The target is a TPR repeat-containing protein from Desulfonauticaceae.

Target sequence: MKPKVSRRDFLTGFFKRFRSEESGFTGLSPILVKADRSLEQGDYRTAIENYEIVLKDEGKDVDILKKCGYAYFRLHEFEQAREYFDKVMDIRPKEQFCLLYKGLSFAYEGNLKQAVEEWKSYFNIQKPIIQRTLNAIIALYEAGEEQDYQEVVQNVEDAILEQRKASSS

Starting binder sequence: MTKEEKREAILSLIDFAYDMAQDNIRNPEAVEELRARIDEVVRKVGANGHPLRRFLREIIEYIARR

Predicted complex (target, then binder):
């Protein structure tokens, strides 16, 4: 029987590649390490505080911007999350992680129109479970079908978790 | 078509496209069949201008790169 993937294991795998090599920023390494550990433990407020200290010196570090935006998203501080996702997308247009979570932030607020607008740009052939879920929501929206935004949120969150599980098999 | 029937048609189409990409099916007849299926589903569902067409283009480009 395969082990069950928990939310904690999902976050660990999701951010694991960010620690493949030690940083050359000796003055900020302990702060970044604490921020990453806090994020993995679900202490999103502490993670944000430490990421923002690092960003004062590294204001365009895409990986740190993404993590900070994700932490705000997990706190349901959606406007702040989108500000960080937009900073990433100013550097890397249509960055897929940011499109996904920016759209999801709008869906959490009941703004399916804006969620669909972001997800229309999402294309990731290596994430088929996420891709099929978003495409179905978009197609039904454009066909004029009413969709309960809470159900949309649940379907996308489930797809993210299922995709992670399928990718780690 | 009910909403559930539309969802099933969309999901089936997307699964078919991913199966083509996973099996590296590149022949022009299969690609044209995928295009025809997308046109049919888009018409039946009523989602003109839908990103399914963009998805087709990107799948075809992915397949062609191999």
């Amino acid at each position: 029987m395969k082990p069950k993937v928990s939310r904690r294991d999902f976050l660990t795998g999701f951010f694991k590649r960010f620690r493949s090599e030690e940083s050359g920023f000796t003055g900020l390494s302990p702060i970044l390490v604490k921020a990453d550990r806090s994020l993995e433990q679900g202490d999103y407020r502490t993670a944000i505080e430490n990421y923002e200290i690092v960003l004062k010196d590294e204001g365009k570090d895409v990986d740190i911007l993404k993590k900070c935006g994700y932490a705000y998203f997990r706190l349901h501080e959606f406007e702040q999350a989108r500000e960080y996702f937009d900073k990433v997308m100013d550097i890397r247009p249509k960055e897929q992680f940011c499109l996904l979570y920016k759209g999801l932030s709008f869906a959490y607020e009941g703004n399916l129109k804006q969620a669909v607008e972001e997800w229309k740009s999402y294309f990731n052939i290596q994430k088929p479970i996420i891709q099929r879920t978003l495409n179905a929501i978009i197609a039904l929206y454009e066909a004029g079908e009413e969709q309960d935004y809470q159900e949309v949120v649940q379907n996308v969150e489930d797809a993210i978790l299922e995709q992670r599980k399928a990718s780690s098999s | 078509m009910t909403k559930e029937e539309k969802r099933e048609a969309i999901l089936s189409l997307i699964d078919f496209a991913y199966d083509m990409a996973q099996d590296n099916i590149r022949n022009p007849e299969a690609v044209e069949e995928l295009r025809a299926r997308i046109d049919e589903v888009v018409r039946k569902v009523g989602a003109n201008g839908h990103p399914l067409r963009r998805f087709l283009r990107e799948i075809i480009e992915y397949i062609a790169r191999r």

All structures here are models, and every effect on binding is computed rather than measured.

## Step 1: I14→L

I14, in the binder's first helix, lies against the target's R132 and N135. Exchanging it for leucine leaves predicted binding about the same, so the starting design remains the current lead. L14 keeps N135 but loses R132, and the binder's Y18 loses a hydrogen bond to the backbone of target N124. A similarly sized hydrocarbon seems to be an adequate substitute.

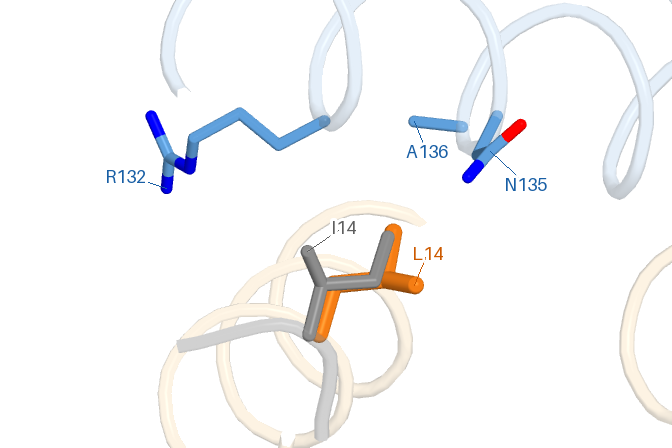
I14→L beside target R132, N135 and A136, with the old side chain gray, the new one orange and target residues blue. In every panel, a dashed line is a polar contact in that particular model; the text follows the consensus of the predictions, so the two can differ.

## Step 2: I59→V

In the binder's third helix, I59 touches the target's F123 and I125. The valine variant is a poorer predicted binder and is set aside. Its placement on the target is uncertain, so no new contacts can be read. One methylene fewer may leave this hydrophobic patch less well covered.

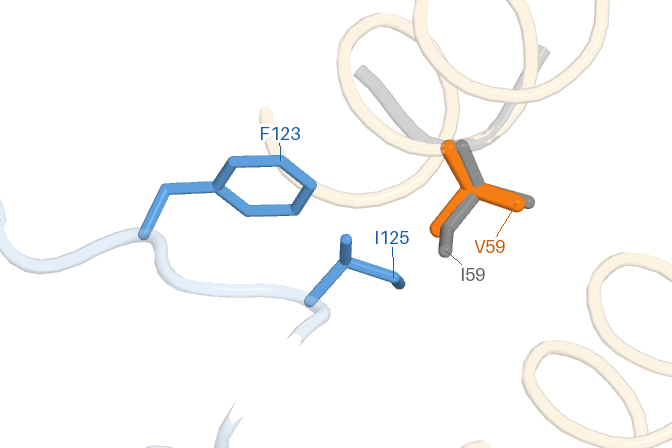
I59→V with target F123 and I125.

## Step 3: I10→V, N48→Q, P51→L, F55→V

Binder I10, in helix 1, rests on target A136, A139 and L140, while loop residue N48 grazes E142. From helix 3, P51 meets target K120 and I138, and F55 meets F123 and Q131.

Predicted binding is much weaker, and the changes are dropped. The model finds no dependable arrangement for the pair. Shrinking both I10 and F55 could remove useful hydrophobic surface, but no single change can be blamed.

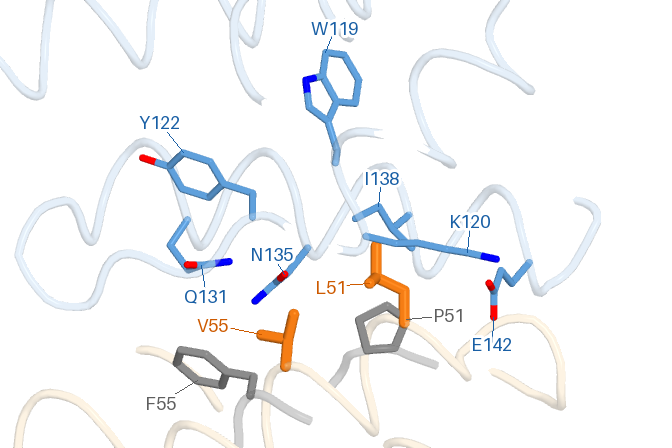
F55→V and P51→L, overlaid on the earlier pose, near target K120, Q131, N135 and I138.

## Step 4: E58→Q

E58, on binder helix 3, leans against the target's F123. With glutamine there, predicted binding is essentially unchanged and the current lead stays. Q58 makes the same contact, which suggests that the negative charge matters little.

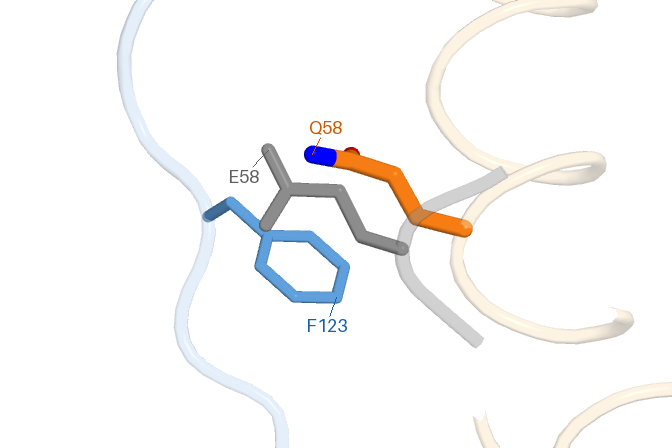
E58→Q next to target F123.

## Step 5: A47→H

A47 sits in the loop before binder helix 3 and touches the target's A139. Histidine makes this a far poorer predicted binder, and it is not kept. The complex can no longer be modelled reliably. Plausibly, a ring is too bulky for a spot where two alanines meet.

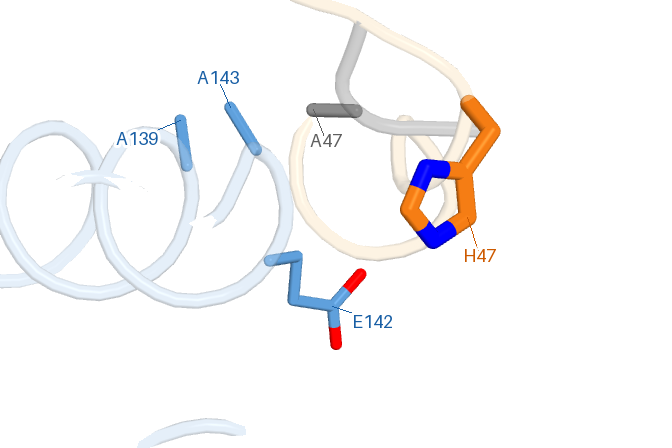
A47→H, overlaid on the earlier pose, with target A139, E142 and A143.

## Step 6: P51→S

P51, near the start of binder helix 3, contacts the target's K120 and I138. Predicted binding is much stronger with serine, and this variant becomes the current lead.

S51 keeps I138 and hydrogen-bonds to target E142 through both its side chain and its backbone. The binder's A47 now reaches target E142 and A143, and its L52 settles against A139. Proline has no backbone NH to donate, whereas serine offers an NH and a hydroxyl, both good partners for a carboxylate. That likely explains the gain.

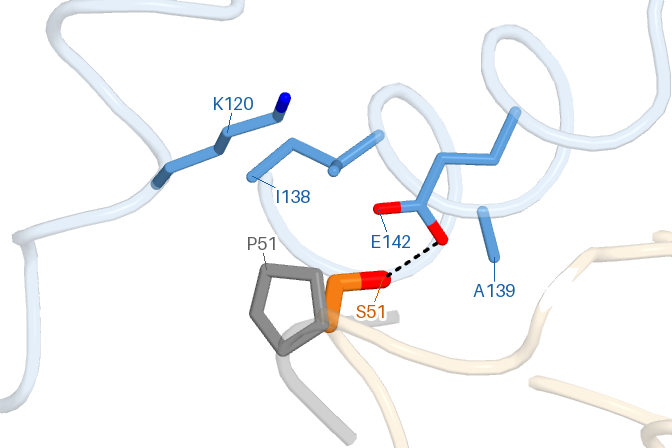
P51→S among target K120, I138, A139 and E142.

## Step 7: D15→N, N48→D, H50→V, L52→I

On binder helix 1, D15 forms a salt bridge with target R132. Loop residue N48 lies against target E142, and in helix 3, H50 brushes E142 and L52 touches A139.

The result is a much poorer predicted binder, so the current lead stands. N15 holds R132 by a hydrogen bond only, and D48 puts a negative charge beside E142. V50 and I52 keep similar contacts, but binder S51 loses its backbone bond to E142 and its contact with I138. The lost salt bridge and the disturbance around E142 could both contribute.

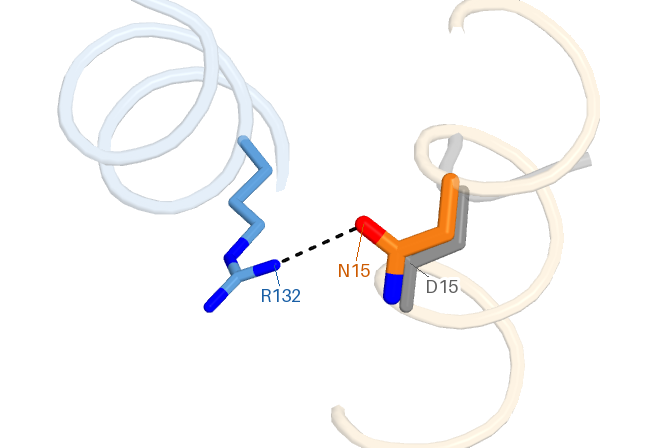
D15→N facing target R132.

## Step 8: Y18→L

Y18, in binder helix 1, spreads over the target's I125, P128 and Q131 and hydrogen-bonds to the backbone of N124. The leucine variant is a better predicted binder and takes over as the current lead.

L18 retains only P128, and binder A47 loses its contact with target E142. The contacts do not explain the improvement, though a compact hydrophobic side chain may sit more easily against the proline ring.

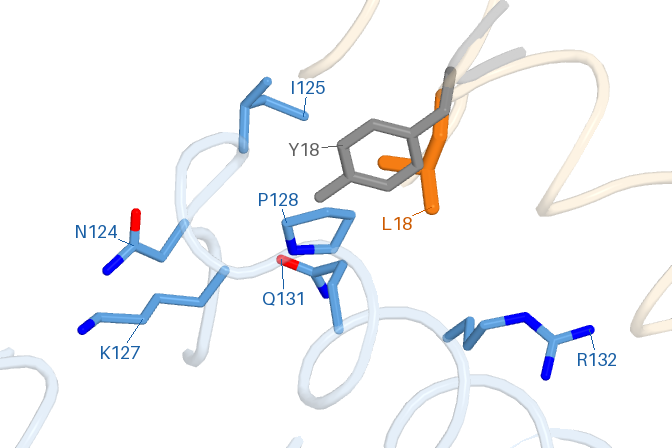
Y18→L with target N124, I125, P128 and Q131.

## Step 9: K3→I, I38→Y, H50→E, I59→V

K3, early in binder helix 1, touches target E145 and hydrogen-bonds to the backbone of E146. I38, in helix 2, has no consistent partner on the target. In helix 3, H50 skims target E142 and I59 contacts F123.

Predicted binding is stronger, and all four changes pass into the current lead. I3 gives up the hydrogen bond but lies against L140 as well as E145. Y38 stays clear of the target, V59 keeps F123, E50 brings a like charge near E142, and binder S51 loses target I138.

Added hydrophobic contact with L140 is a possible benefit, but it is not isolated. I59→V weakened predicted binding in step 2, so here its cost is either offset or absent in the new background.

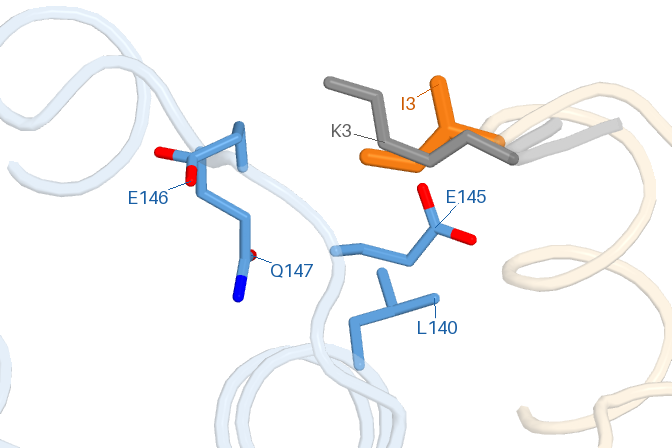
K3→I near target L140, E145, E146 and Q147.

## Step 10: I14→R, L18→Q, L52→K, R54→V

Binder I14 contacts target R132 and N135, L18 contacts P128, and L52 contacts A139. R54, in helix 3, only just reaches target K120.

This combination is a far poorer predicted binder and is discarded. No trustworthy binding geometry emerges. Three hydrophobic interface residues become polar or charged at once, which probably undermines the packing.

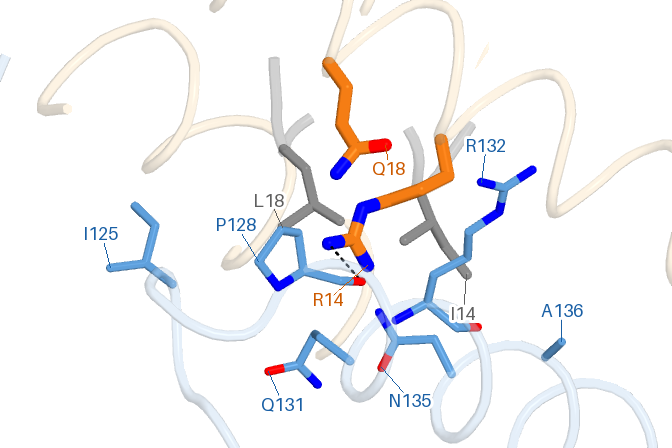
I14→R and L18→Q with target P128, Q131, R132 and N135.

## Step 11: I14→R

Arginine alone now replaces binder I14, the neighbour of target R132 and N135. Predicted binding is much weaker, and isoleucine stays.

R14 touches N135 and hydrogen-bonds to it, but the binder shifts. Its L11 and L18 pick up contacts, while I3 leaves target L140 and K6 loses its salt bridge to target E145. A long, positive side chain beside R132 probably cannot fit in the original position. This change could by itself account for step 10.

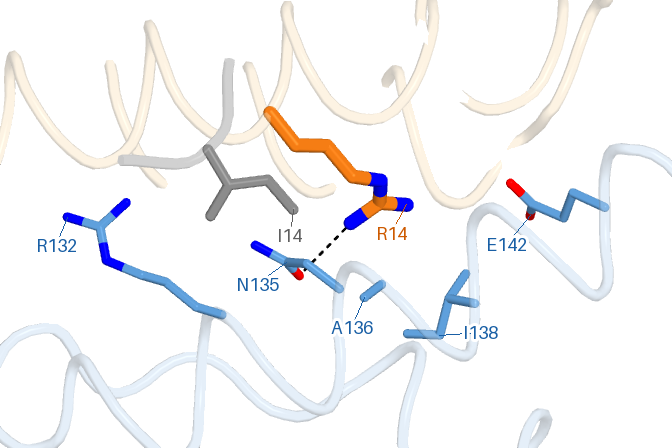
I14→R with target R132, N135 and A136.

## Step 12: L18→K, V45→D, E50→R, E58→Q

Binder L18 rests on target P128, and V45, at the end of helix 2, lightly touches A143. Binder E50 is close to target E142, and E58 meets F123.

The variant is a much poorer predicted binder and goes no further. Its docking is too uncertain to interpret. E58→Q made little difference earlier, so suspicion falls on the others, particularly the charges replacing hydrophobic L18 and V45. Reversing the charge near E142 does not rescue the set.

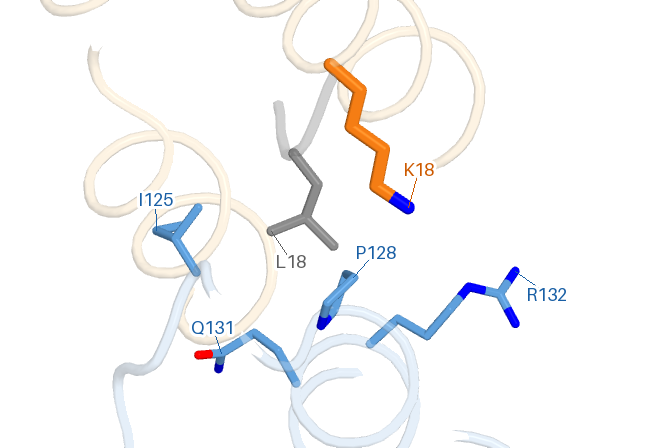
L18→K, overlaid on the earlier pose, beside target I125, P128, Q131 and R132.

## Step 13: Y62→L

Late in binder helix 3, Y62 covers the target's F123 and I125. Leucine gives a comparable predicted binder, and the current lead is retained. L62 reaches both residues, while binder L18 gains contact with I125 and binder A21 loses it. Hydrophobic cover appears to be enough here, without the ring or hydroxyl.

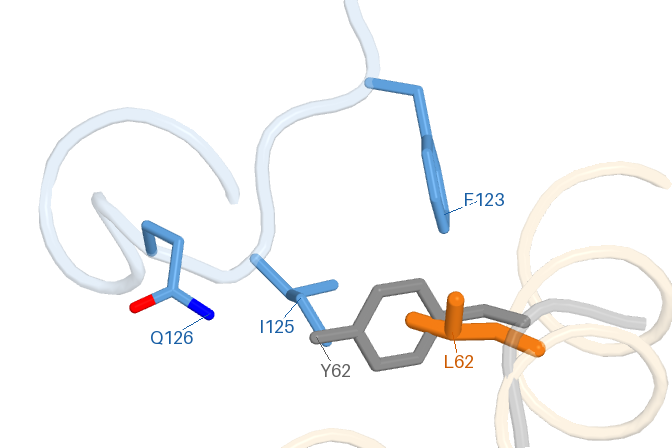
Y62→L against target F123, I125 and Q126.

## Step 14: A21→M, L52→K, F55→K, E58→I

A21, on binder helix 1, touches target I125. On helix 3, L52 meets target A139, F55 spans F123, Q131 and N135, and E58 adjoins F123.

Predicted binding is far weaker, and none of the changes is kept. The binder has no well-defined position in the model. Burying lysines in place of L52 and F55 is a likely cost, although the bulkier M21 may also interfere.

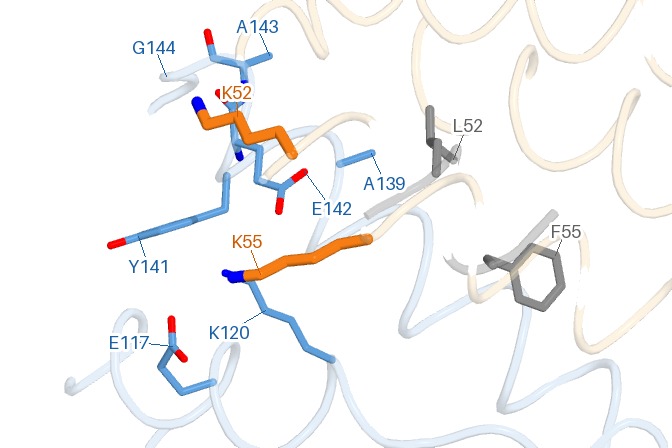
F55→K and L52→K, overlaid on the earlier pose, with target K120, A139 and E142.

## Step 15: L11→F, I14→A, L52→M, E58→H

In binder helix 1, L11 contacts target R132 and A136, and I14 contacts R132 and N135. In helix 3, L52 faces target A139 and E58 faces F123.

Predicted binding hardly moves, so the current lead holds. F11 adds target T133, A14 keeps only R132, M52 makes glancing contact with N135 and A139, and H58 stays on F123. The larger residue at 11 may compensate for the smaller one a helical turn away at 14.

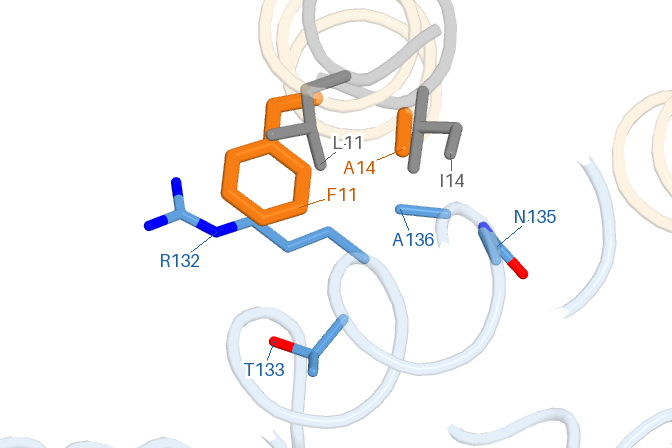
L11→F and I14→A along target R132, T133, N135 and A136.

## Step 16: E58→Y

Tyrosine replaces binder E58, whose contact is the target's F123. The variant is neither a better nor a poorer predicted binder and is not adopted.

Y58 touches F123 and I125 and hydrogen-bonds to the I125 backbone. Binder R54 also reaches F123, but V59 and Y62 lose it. The ring seems to redistribute contact around this patch with no net benefit.

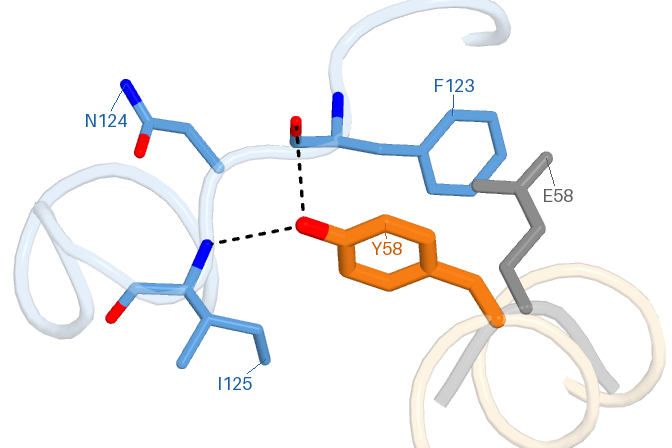
E58→Y with target F123, N124 and I125.

## Step 17: E58→F

Binder E58, beside target F123, next becomes phenylalanine. Predicted binding stays level, and glutamate remains in the current lead. F58 reaches F123 and I125, again at the expense of the F123 contacts of binder V59 and Y62. The resemblance to step 16 suggests that tyrosine's hydrogen bond adds little.

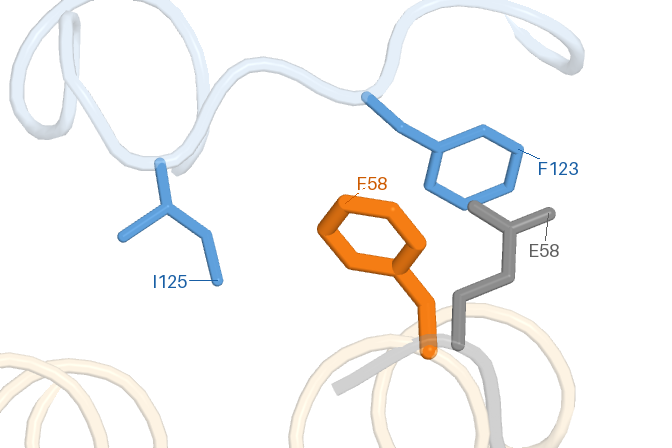
E58→F with target F123 and I125.

## Step 18: R7→I, I14→K, R54→H, Y62→F

On binder helix 1, R7 lies along target L140 and I14 against R132 and N135. On helix 3, R54 grazes target K120 and Y62 covers F123 and I125.

Together the changes give a far poorer predicted binder and are dropped. I7 touches L140 and A143, K14 keeps only N135, H54 has no lasting contact, and F62 retains both partners. The binder shifts, parting its I3 from target L140 and its K6 from E145. The same losses followed I14→R, so the positive charge at 14 is the main suspect.

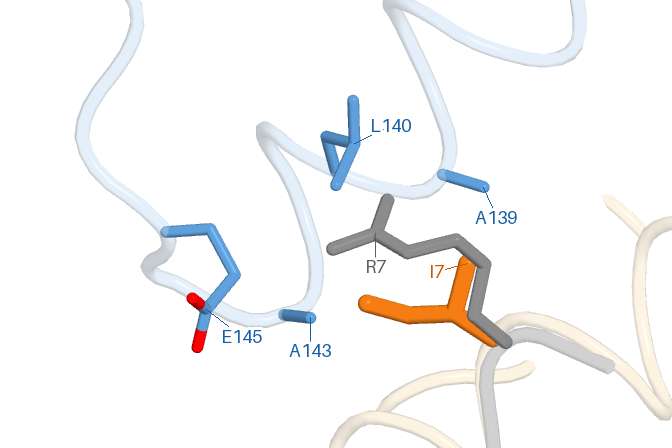
R7→I near target A139, L140, A143 and E145, with the old binder overlaid on the new pose.

## Step 19: L11→I, L18→F, G49→F, E58→R

Binder L11 touches target R132 and A136, and L18 touches P128. G49, in the binder's loop, is in faint contact with target E142, and E58 sits by F123.

Predicted binding is weaker, and the current lead is unchanged. I11 keeps only A136, F18 spreads over I125, P128 and Q131, and R58 stays on F123. F49 reaches target A139, which binder L52 loses. The return of a ring at 18 may reverse the gain of step 8, or F49 may crowd the loop; the effects cannot be separated.

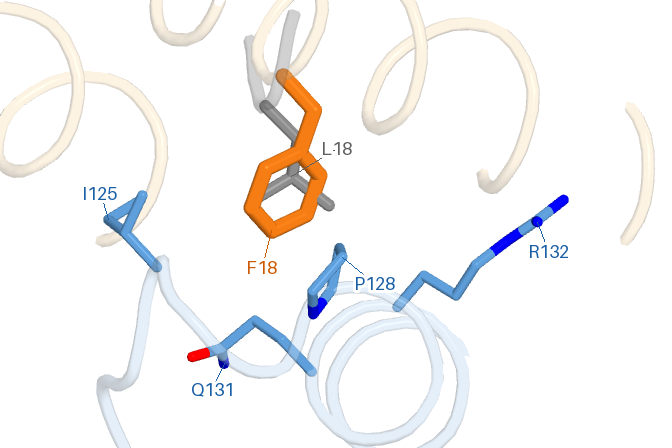
L18→F with target I125, P128, Q131 and R132.

## What the target wants from a binder

The best design comes from step 9 and carries K3→I, Y18→L, I38→Y, H50→E, P51→S and I59→V. It is a far better predicted binder than the start, and its interface is modelled with confidence.

Final binder sequence: MTIEEKREAILSLIDFALDMAQDNIRNPEAVEELRARYDEVVRKVGANGESLRRFLREVIEYIARR

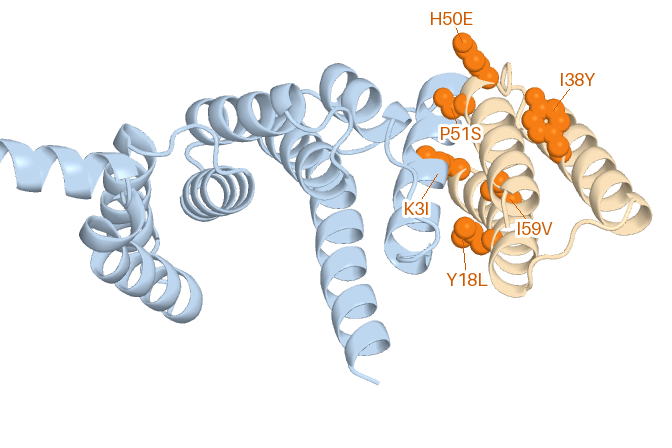
The whole final complex, with the target pale blue, the binder pale orange and side chains that differ from the start as orange spheres.

Along binder helix 1, the predictions favor hydrophobic side chains at 3, 10, 11 and 14, facing the target's surface from R132 to L140, and leucine over tyrosine at 18 against P128. Salt bridges from binder K6 to target E145 and from D15 to R132 flank this strip, though neither is tested alone.

The clearest gain in predicted binding comes from serine at binder position 51, where side chain and backbone both bond to target E142. Nearby, the models favor a small residue at 47 and a hydrophobic one at 52 against target A139. Binder F55, V59 and Y62 cover the target's F123 and I125 patch. Leucine also serves at 62, and 58 accepts glutamate, glutamine, tyrosine or phenylalanine about equally.

The predictions argue against a long, positive side chain at binder position 14 and against bulk at 47. Less certainly, because the changes came in groups, they disfavor charged or polar residues at 18, 52 and 55, and the loss of D15's charge. Extra contacts alone are a poor guide: the rings at 58 reach more of the target without improving predicted binding, while the smaller L18 reaches less and improves it.